# Interface variants of a three-helix minibinder against a DUF6922 domain-containing protein

## The target and the starting interface

The target was a DUF6922 domain-containing protein from Candidatus Gottesmanbacteria, possibly one domain of a longer chain. Its family is named as a domain of unknown function.

Target sequence: MENAKLPTSLPREFYRYFWDVNAEKLNPAEHPKYVINRLMNIGNVPSIRWMRQSFSQELIVETVKTVRDFSSTTAMFWAHFYHIPREEVTCMQEPYLSMRRKFWHD

Starting binder, 69 residues: NKEKDEDKEQKKFIKALSKFQKKYGKLAEKKNGKLSEKDIKELKKEAQKYKDIDPDFKDFFDEFIEEAQ

The starting binder met the target with helix 1 and helix 3. On the target, Ile42, Val45, Ile48, Phe77, His80 and Phe81 offered largely nonpolar or aromatic surface, while Arg49, Arg52 and Arg86 supplied positive charge. Binder residues Phe13, Ile14, Phe20, Phe60 and Phe64 covered the first group; Glu29, Glu63 and Glu67 paired with the arginines.

Nothing here was measured in a laboratory: the structures came from a prediction model, and each effect was called from the model's own rating of the interface. Each variant was built on the working design, which was replaced only when a variant was predicted to be better.

## Helix 1 and helix 3 around Phe77 and Arg49

The first variant was F20L/E63L. With both substitutions engineered into the binder, the target was predicted to find it a looser partner. Phe20, on helix 1, had lain against the target's Phe77, and Glu63, on helix 3, had formed a salt bridge with the target's Arg49. The variant's placement was too uncertain to read new contacts. Leucine carries no charge, so losing the pairing with Arg49 may have contributed.

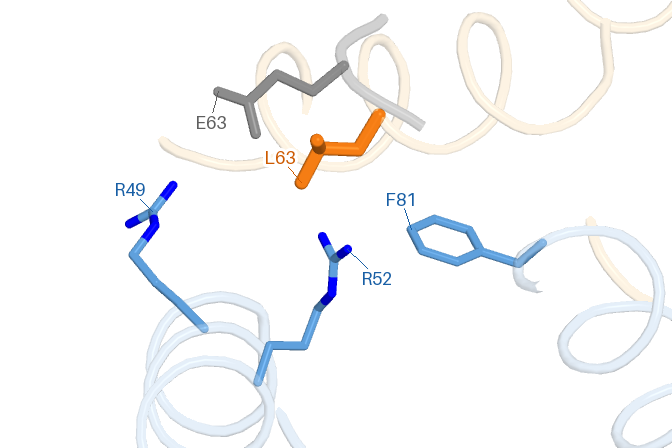
Close-up of E63L near the target's Arg49, Arg52 and Phe81, with the old side chain in gray, the new one in orange and target residues in blue. The close-ups each come from a single predicted structure, whose polar contacts are dashed; a bond that most other predictions lack is treated as absent in the text.

The next variant was F20L/A28Y. As far as binding the target went, it was predicted to be detrimental. Phe20 again gave up its aromatic ring opposite Phe77. Ala28, also on helix 1, had sat against the target's His80, and tyrosine is far bulkier. Crowding there is a plausible cause, but the model gave no dependable pose to confirm it.

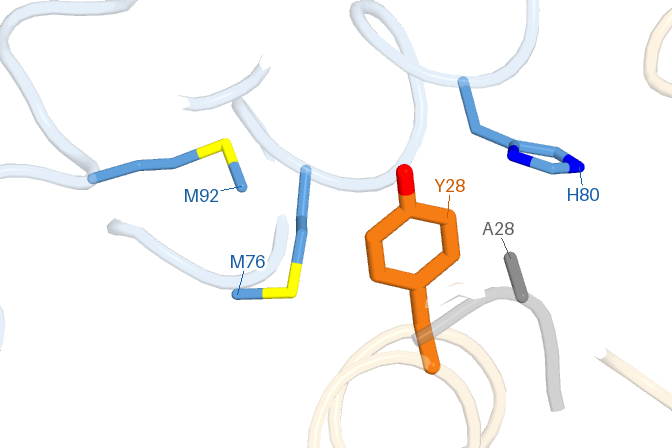
Close-up of A28Y with the target's Met76, His80 and Met92.

F60N/F64V changed two aromatic residues on helix 3. Introduced into the binder, the pair gave a predicted affinity that was compromised. Phe60 had covered the target's Val45, Ile48 and Arg49, and Phe64 had covered Phe77 and Phe81. Asparagine is polar and valine is smaller than phenylalanine, so the likely cost was nonpolar contact, although the new arrangement could not be resolved.

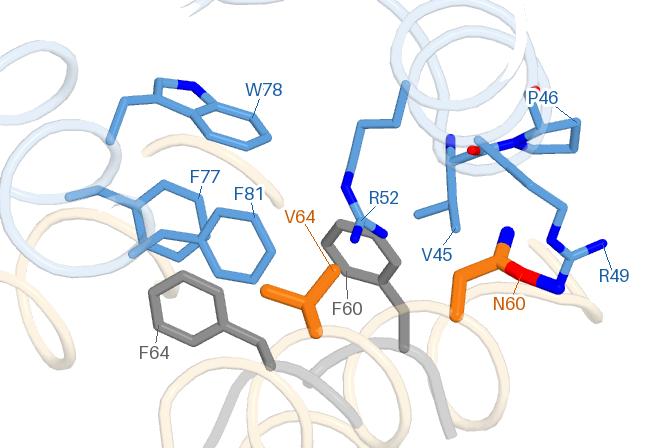
Close-up of F60N and F64V with the target's Val45, Pro46, Arg49, Arg52, Phe77, Trp78 and Phe81.

## Binder positions 10 and 24

Q10H/Y24F altered two sites on helix 1. It probably improved binding, by a large predicted margin, and became the working design. Gln10 had hydrogen-bonded through its side chain to the backbone of the target's Ile42; His10 kept that bond and also lay against Tyr17. Tyr24 had only grazed His80, whereas Phe24 settled against Phe77. Added aromatic contact may explain the gain, but the two substitutions were not separated. Binder Asp54 lost its contact with Val45.

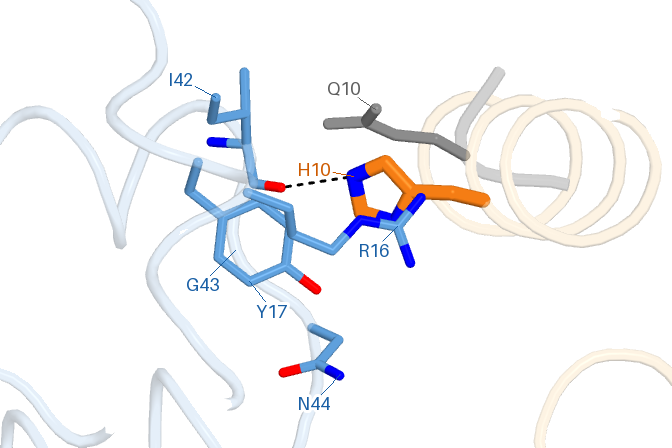
Close-up of Q10H with the target's Arg16, Tyr17, Ile42, Gly43 and Asn44.

D7Y/F24I followed. Predicted binding with this pair worsened greatly. In the working design, Asp7 on helix 1 formed a salt bridge with the target's Arg16, and Phe24 contacted Phe77. Tyrosine lacks the negative charge and isoleucine lacks the aromatic ring, so both partnerships were probably weakened. No reliable new pose emerged, and the damage cannot be divided between the two sites.

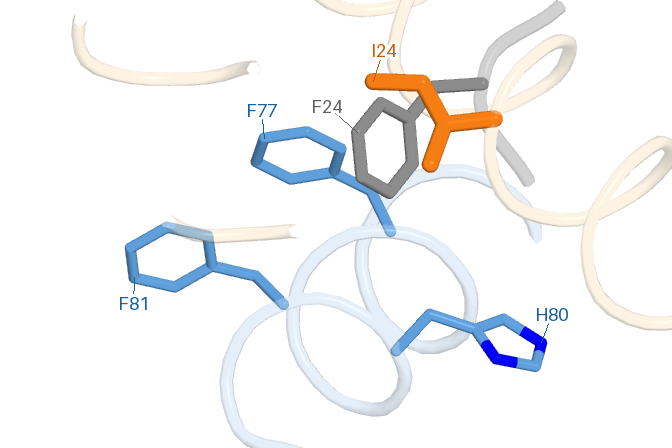
Close-up of F24I, laid onto the earlier design's pose, with the target's Phe77, His80 and Phe81.

## Helix 3 acids and the middle of helix 1

D56Q/E63L/E67L removed three acidic side chains from helix 3. The model suggested that it left affinity for the target far lower than before. Asp56 had touched Val45 and paired with Arg49, Glu63 had made only slight contact with Arg49, and Glu67 had paired with Arg52 while resting on Phe81. Loss of negative charge opposite two target arginines is the likeliest reason; the variant's own contacts remained unclear.

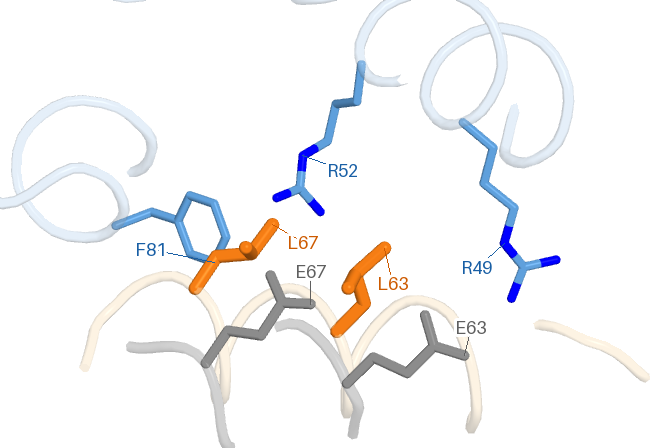
Close-up of E63L and E67L, laid onto the earlier design's pose, with the target's Arg49, Arg52 and Phe81.

L17Y/F24M/F60H was the next variant. If it were engineered into this binder, the target would be expected to find it a much looser partner. Leu17, on helix 1, had made little contact with the target's Gly43. Phe24 had lain on Phe77, and Phe60 on Val45, Ile48 and Arg49. Histidine is more polar than phenylalanine and so probably suited Val45 and Ile48 less well, but three simultaneous changes and an unsettled pose prevent firm assignment.

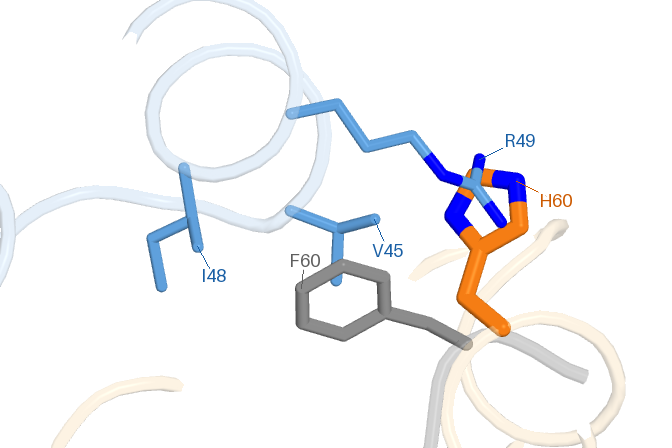
Close-up of F60H, laid onto the earlier design's pose, with the target's Val45, Ile48 and Arg49.

L17I/Q21S/E67D made three conservative-looking changes. As far as binding the target went, it was predicted to be strongly detrimental. Gln21, on helix 1, had rested against Phe77, and serine is shorter. Aspartate at position 67 kept the charge that had faced Arg52, but on a shorter side chain. Reduced reach at these two sites may have mattered; no trustworthy pose showed what replaced the old contacts.

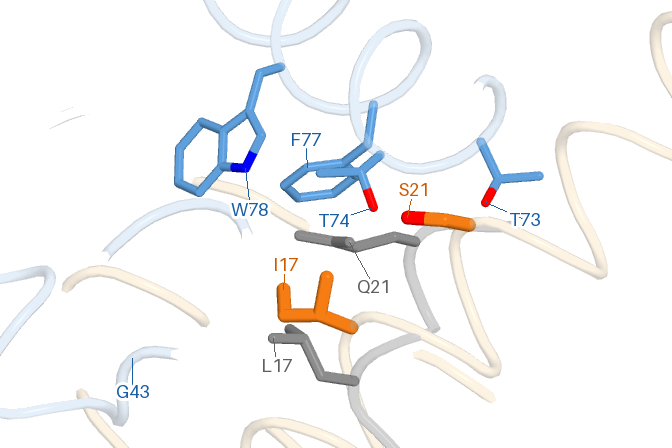
Close-up of L17I and Q21S with the target's Gly43, Thr73, Thr74, Phe77 and Trp78.

## The His80 and His83 edge

A28V/E63D was tested next. Introduced into the binder, it gave a predicted affinity that was compromised. Val28 kept Ala28's contact with the target's His80 and added Met76, while Phe20 gained Phe77 and Phe24 gained His80. Against this, Asp63 lost Glu63's slight contact with Arg49, Phe64 lost Arg52, and the backbone of binder Ala68 lost its hydrogen bond to His83. The contacts alone do not settle why the balance was unfavorable.

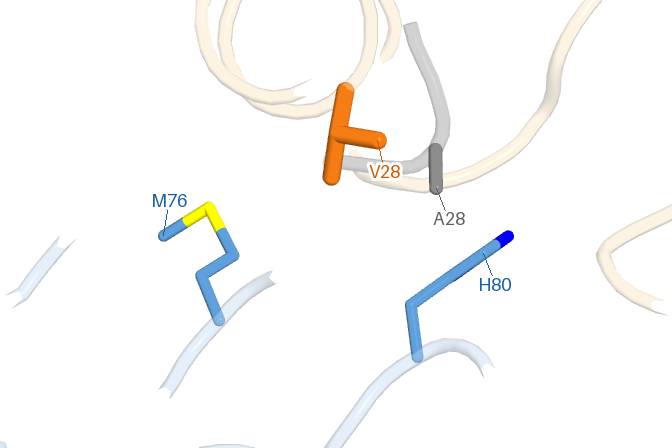
Close-up of A28V with the target's Met76 and His80.

Q21I/A68L joined a helix 1 change to one near the end of helix 3. It probably impaired binding, and severely. Gln21 had lain against Phe77, while Ala68 had hydrogen-bonded to the target's His83 through its backbone. Leucine also has a backbone able to form such a bond, so its larger side chain may have been the difficulty. The uncertain pose leaves this open.

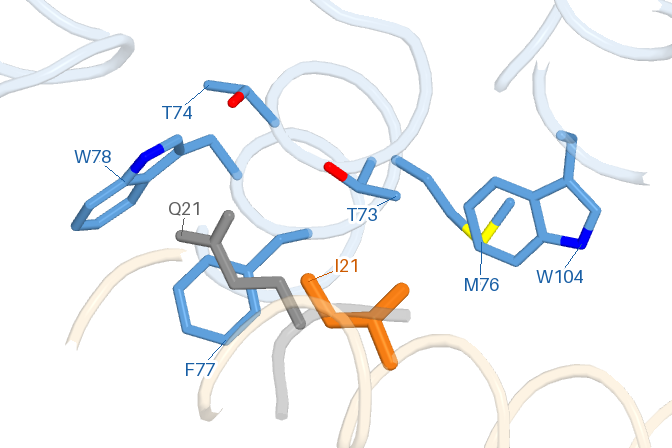
Close-up of Q21I with the target's Thr73, Thr74, Met76, Phe77, Trp78 and Trp104.

F20M/F24V/K26G altered three helix 1 positions. Predicted binding with it worsened greatly. Phe24 had covered Phe77, whereas Phe20 had only brushed that residue and Lys26 had only brushed Met76. Two aromatic rings were lost near an aromatic target residue, which probably hurt. Glycine also tends to loosen helices, but neither effect was isolated, and no new contacts could be assigned.

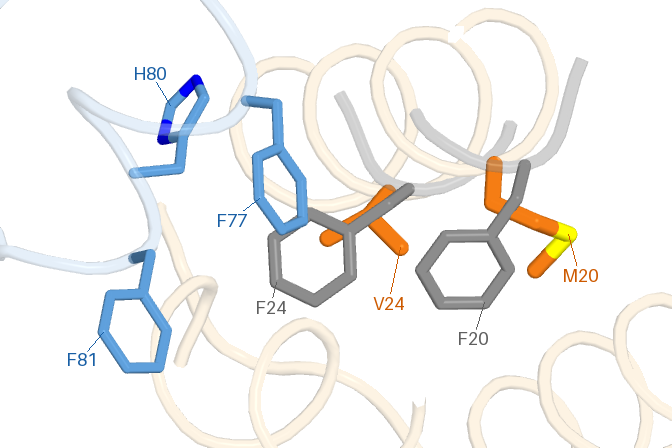
Close-up of F20M and F24V, laid onto the earlier design's pose, with the target's Phe77, His80 and Phe81.

With F13M/A68G, the model suggested an affinity for the target far lower than before. Phe13, on helix 1, had covered Asn44 and Val45; Met13 held no lasting contact. Gly68 made only slight contact with His80 and His83, without Ala68's backbone hydrogen bond. The binder shifted: His10 exchanged its bond to the Ile42 backbone for one to Tyr17, and Asp56 lost Arg49, although Phe20 gained Phe77 and Phe24 gained His80. Losing the aromatic ring at position 13 may have helped unseat this end.

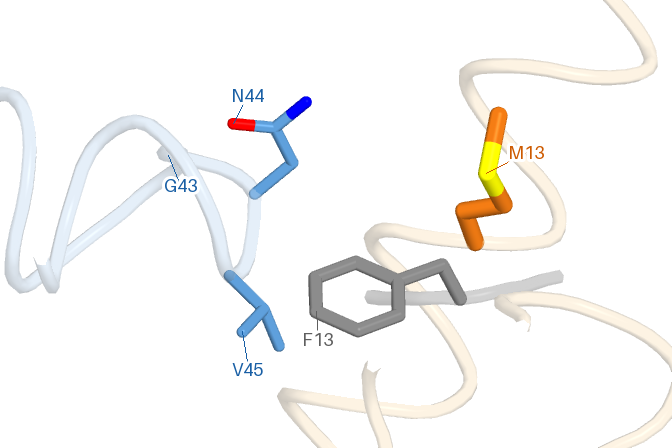
Close-up of F13M with the target's Gly43, Asn44 and Val45.

A28P/A68S came next. With these substitutions engineered into the binder, the target was predicted to find it a much looser partner. Ala28 had rested on His80, and Ala68 had supplied the backbone hydrogen bond to His83. Proline commonly disrupts helices, so position 28 is a reasonable suspect, but the combined test and poorly defined pose do not prove it.

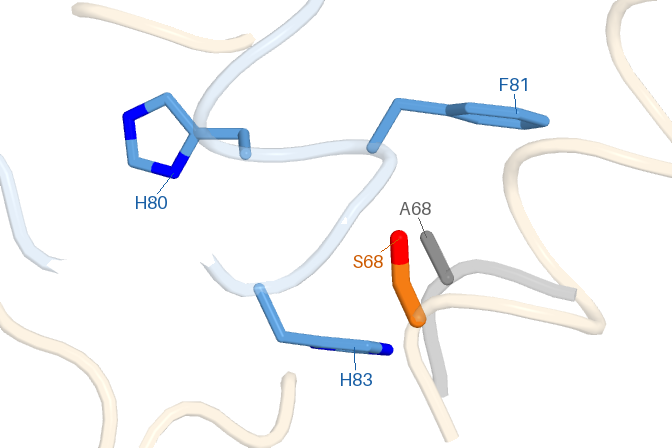
Close-up of A68S with the target's His80, Phe81 and His83.

## Helix 1 from position 12 to position 29

I14L/D62M paired a helix 1 substitution with one on helix 3. As far as binding the target went, it was predicted to be highly beneficial, and it became the working design. Leu14 kept Ile14's contact with Ile42, and position 62 had no steady target contact before or after. Elsewhere, Phe13 gained Ile48 and Phe24 gained Phe81, while Asp56 lost Val45 and Arg49 and Ala68 lost its bond to His83. The added nonpolar contacts may have outweighed those losses, but the separate contributions are unknown.

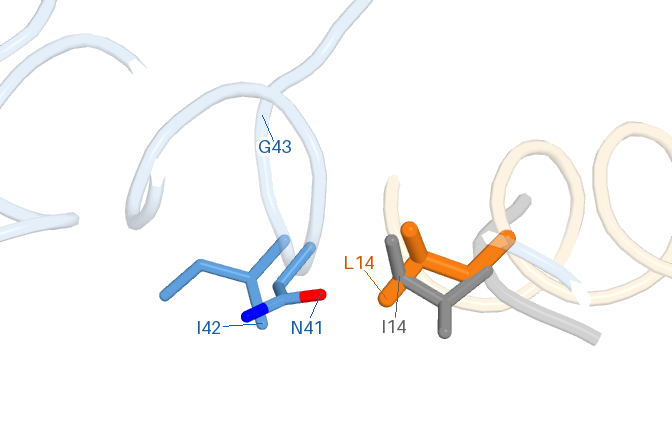
Close-up of I14L with the target's Asn41, Ile42 and Gly43.

K12I/L17F/G25I changed three sites on helix 1. Introduced into the binder, it gave a predicted affinity that was improved, and it became the working design. Leu17 had only skimmed Ile48, but Phe17 covered both Ile48 and Phe77. Gly25 had barely reached Met76 and His80; Ile25 contacted both, plus Thr73 and Phe77. Gln21 also gained Thr73. Larger nonpolar side chains probably suited this surface. Position 12 had no steady contact in either form, so its role is unexplained.

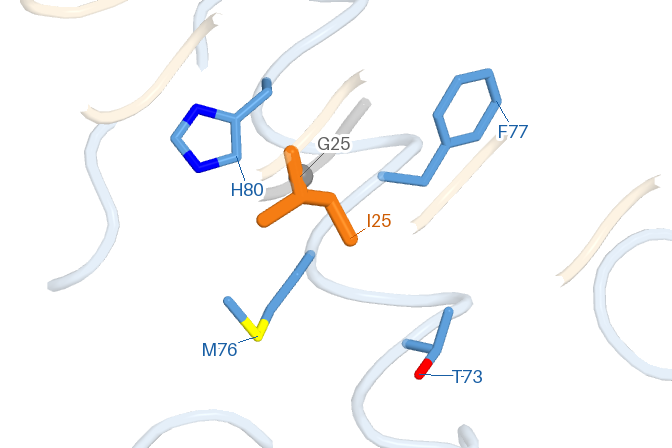
Close-up of G25I with the target's Thr73, Met76, Phe77 and His80.

K22I/E29D was also tested on helix 1. It probably made no difference to binding, and the working design was retained. Lys22 had lain against the target's Thr73, which Ile22 only grazed. Asp29 kept Glu29's contact with His80 and added a salt bridge with Arg86, while Phe64 lost Arg52. The gained charge pairing may have offset the weakened contacts.

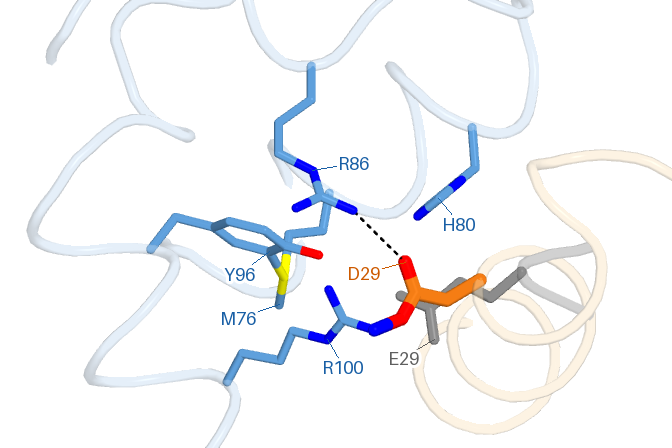
Close-up of E29D with the target's Met76, His80, Arg86, Tyr96 and Arg100.

## The best design

The best design overall carried Q10H, K12I, I14L, L17F, Y24F, G25I and D62M. It was predicted to bind far better than the starting binder, with a confidently modelled interface.

Best binder sequence: NKEKDEDKEHKIFLKAFSKFQKKFIKLAEKKNGKLSEKDIKELKKEAQKYKDIDPDFKDFFMEFIEEAQ

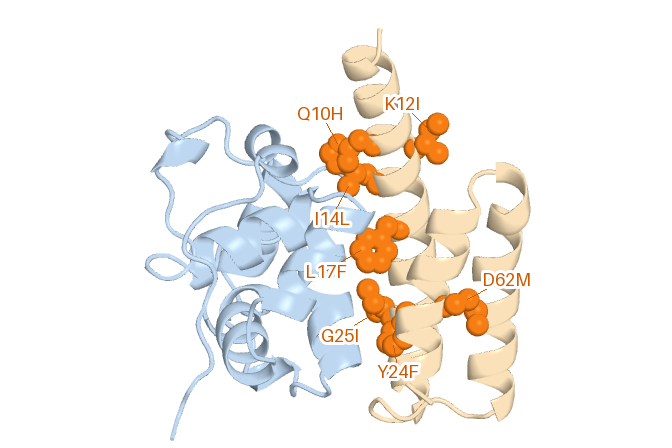
The whole final complex, with the target in pale blue, the binder in pale orange and side chains that differ from the start shown as orange spheres.

## What this target wants from a binder

The predictions favor a broad nonpolar face on helix 1, with aromatic residues at its core. Phe13, Leu14, Phe17, Phe20, Phe24 and Ile25 together covered the target from Ile42 to Phe81. At position 24, phenylalanine appeared in every improved design, while isoleucine, methionine and valine all appeared in much weaker variants. Position 17 favored phenylalanine over the tyrosine and isoleucine tried, though always alongside other changes.

Helix 3 is best served by Phe60 and Phe64 for nonpolar contact, and by Glu63 and Glu67 facing Arg49 and Arg52. Near the start of helix 1, acidic Glu6 and Asp7 suit Arg16, and His10 combines contact with Tyr17 and a hydrogen bond to the Ile42 backbone.

The predictions advise against trimming the phenylalanines, removing the helix 3 glutamates, or replacing the small Ala28 with tyrosine, valine or proline. Gln21 is also better kept than changed to serine or isoleucine. These cautions remain provisional because every substitution was tested in combination. Not every starting contact was essential, either: those of Asp56 and the Ala68 backbone disappeared in a variant predicted to be far better.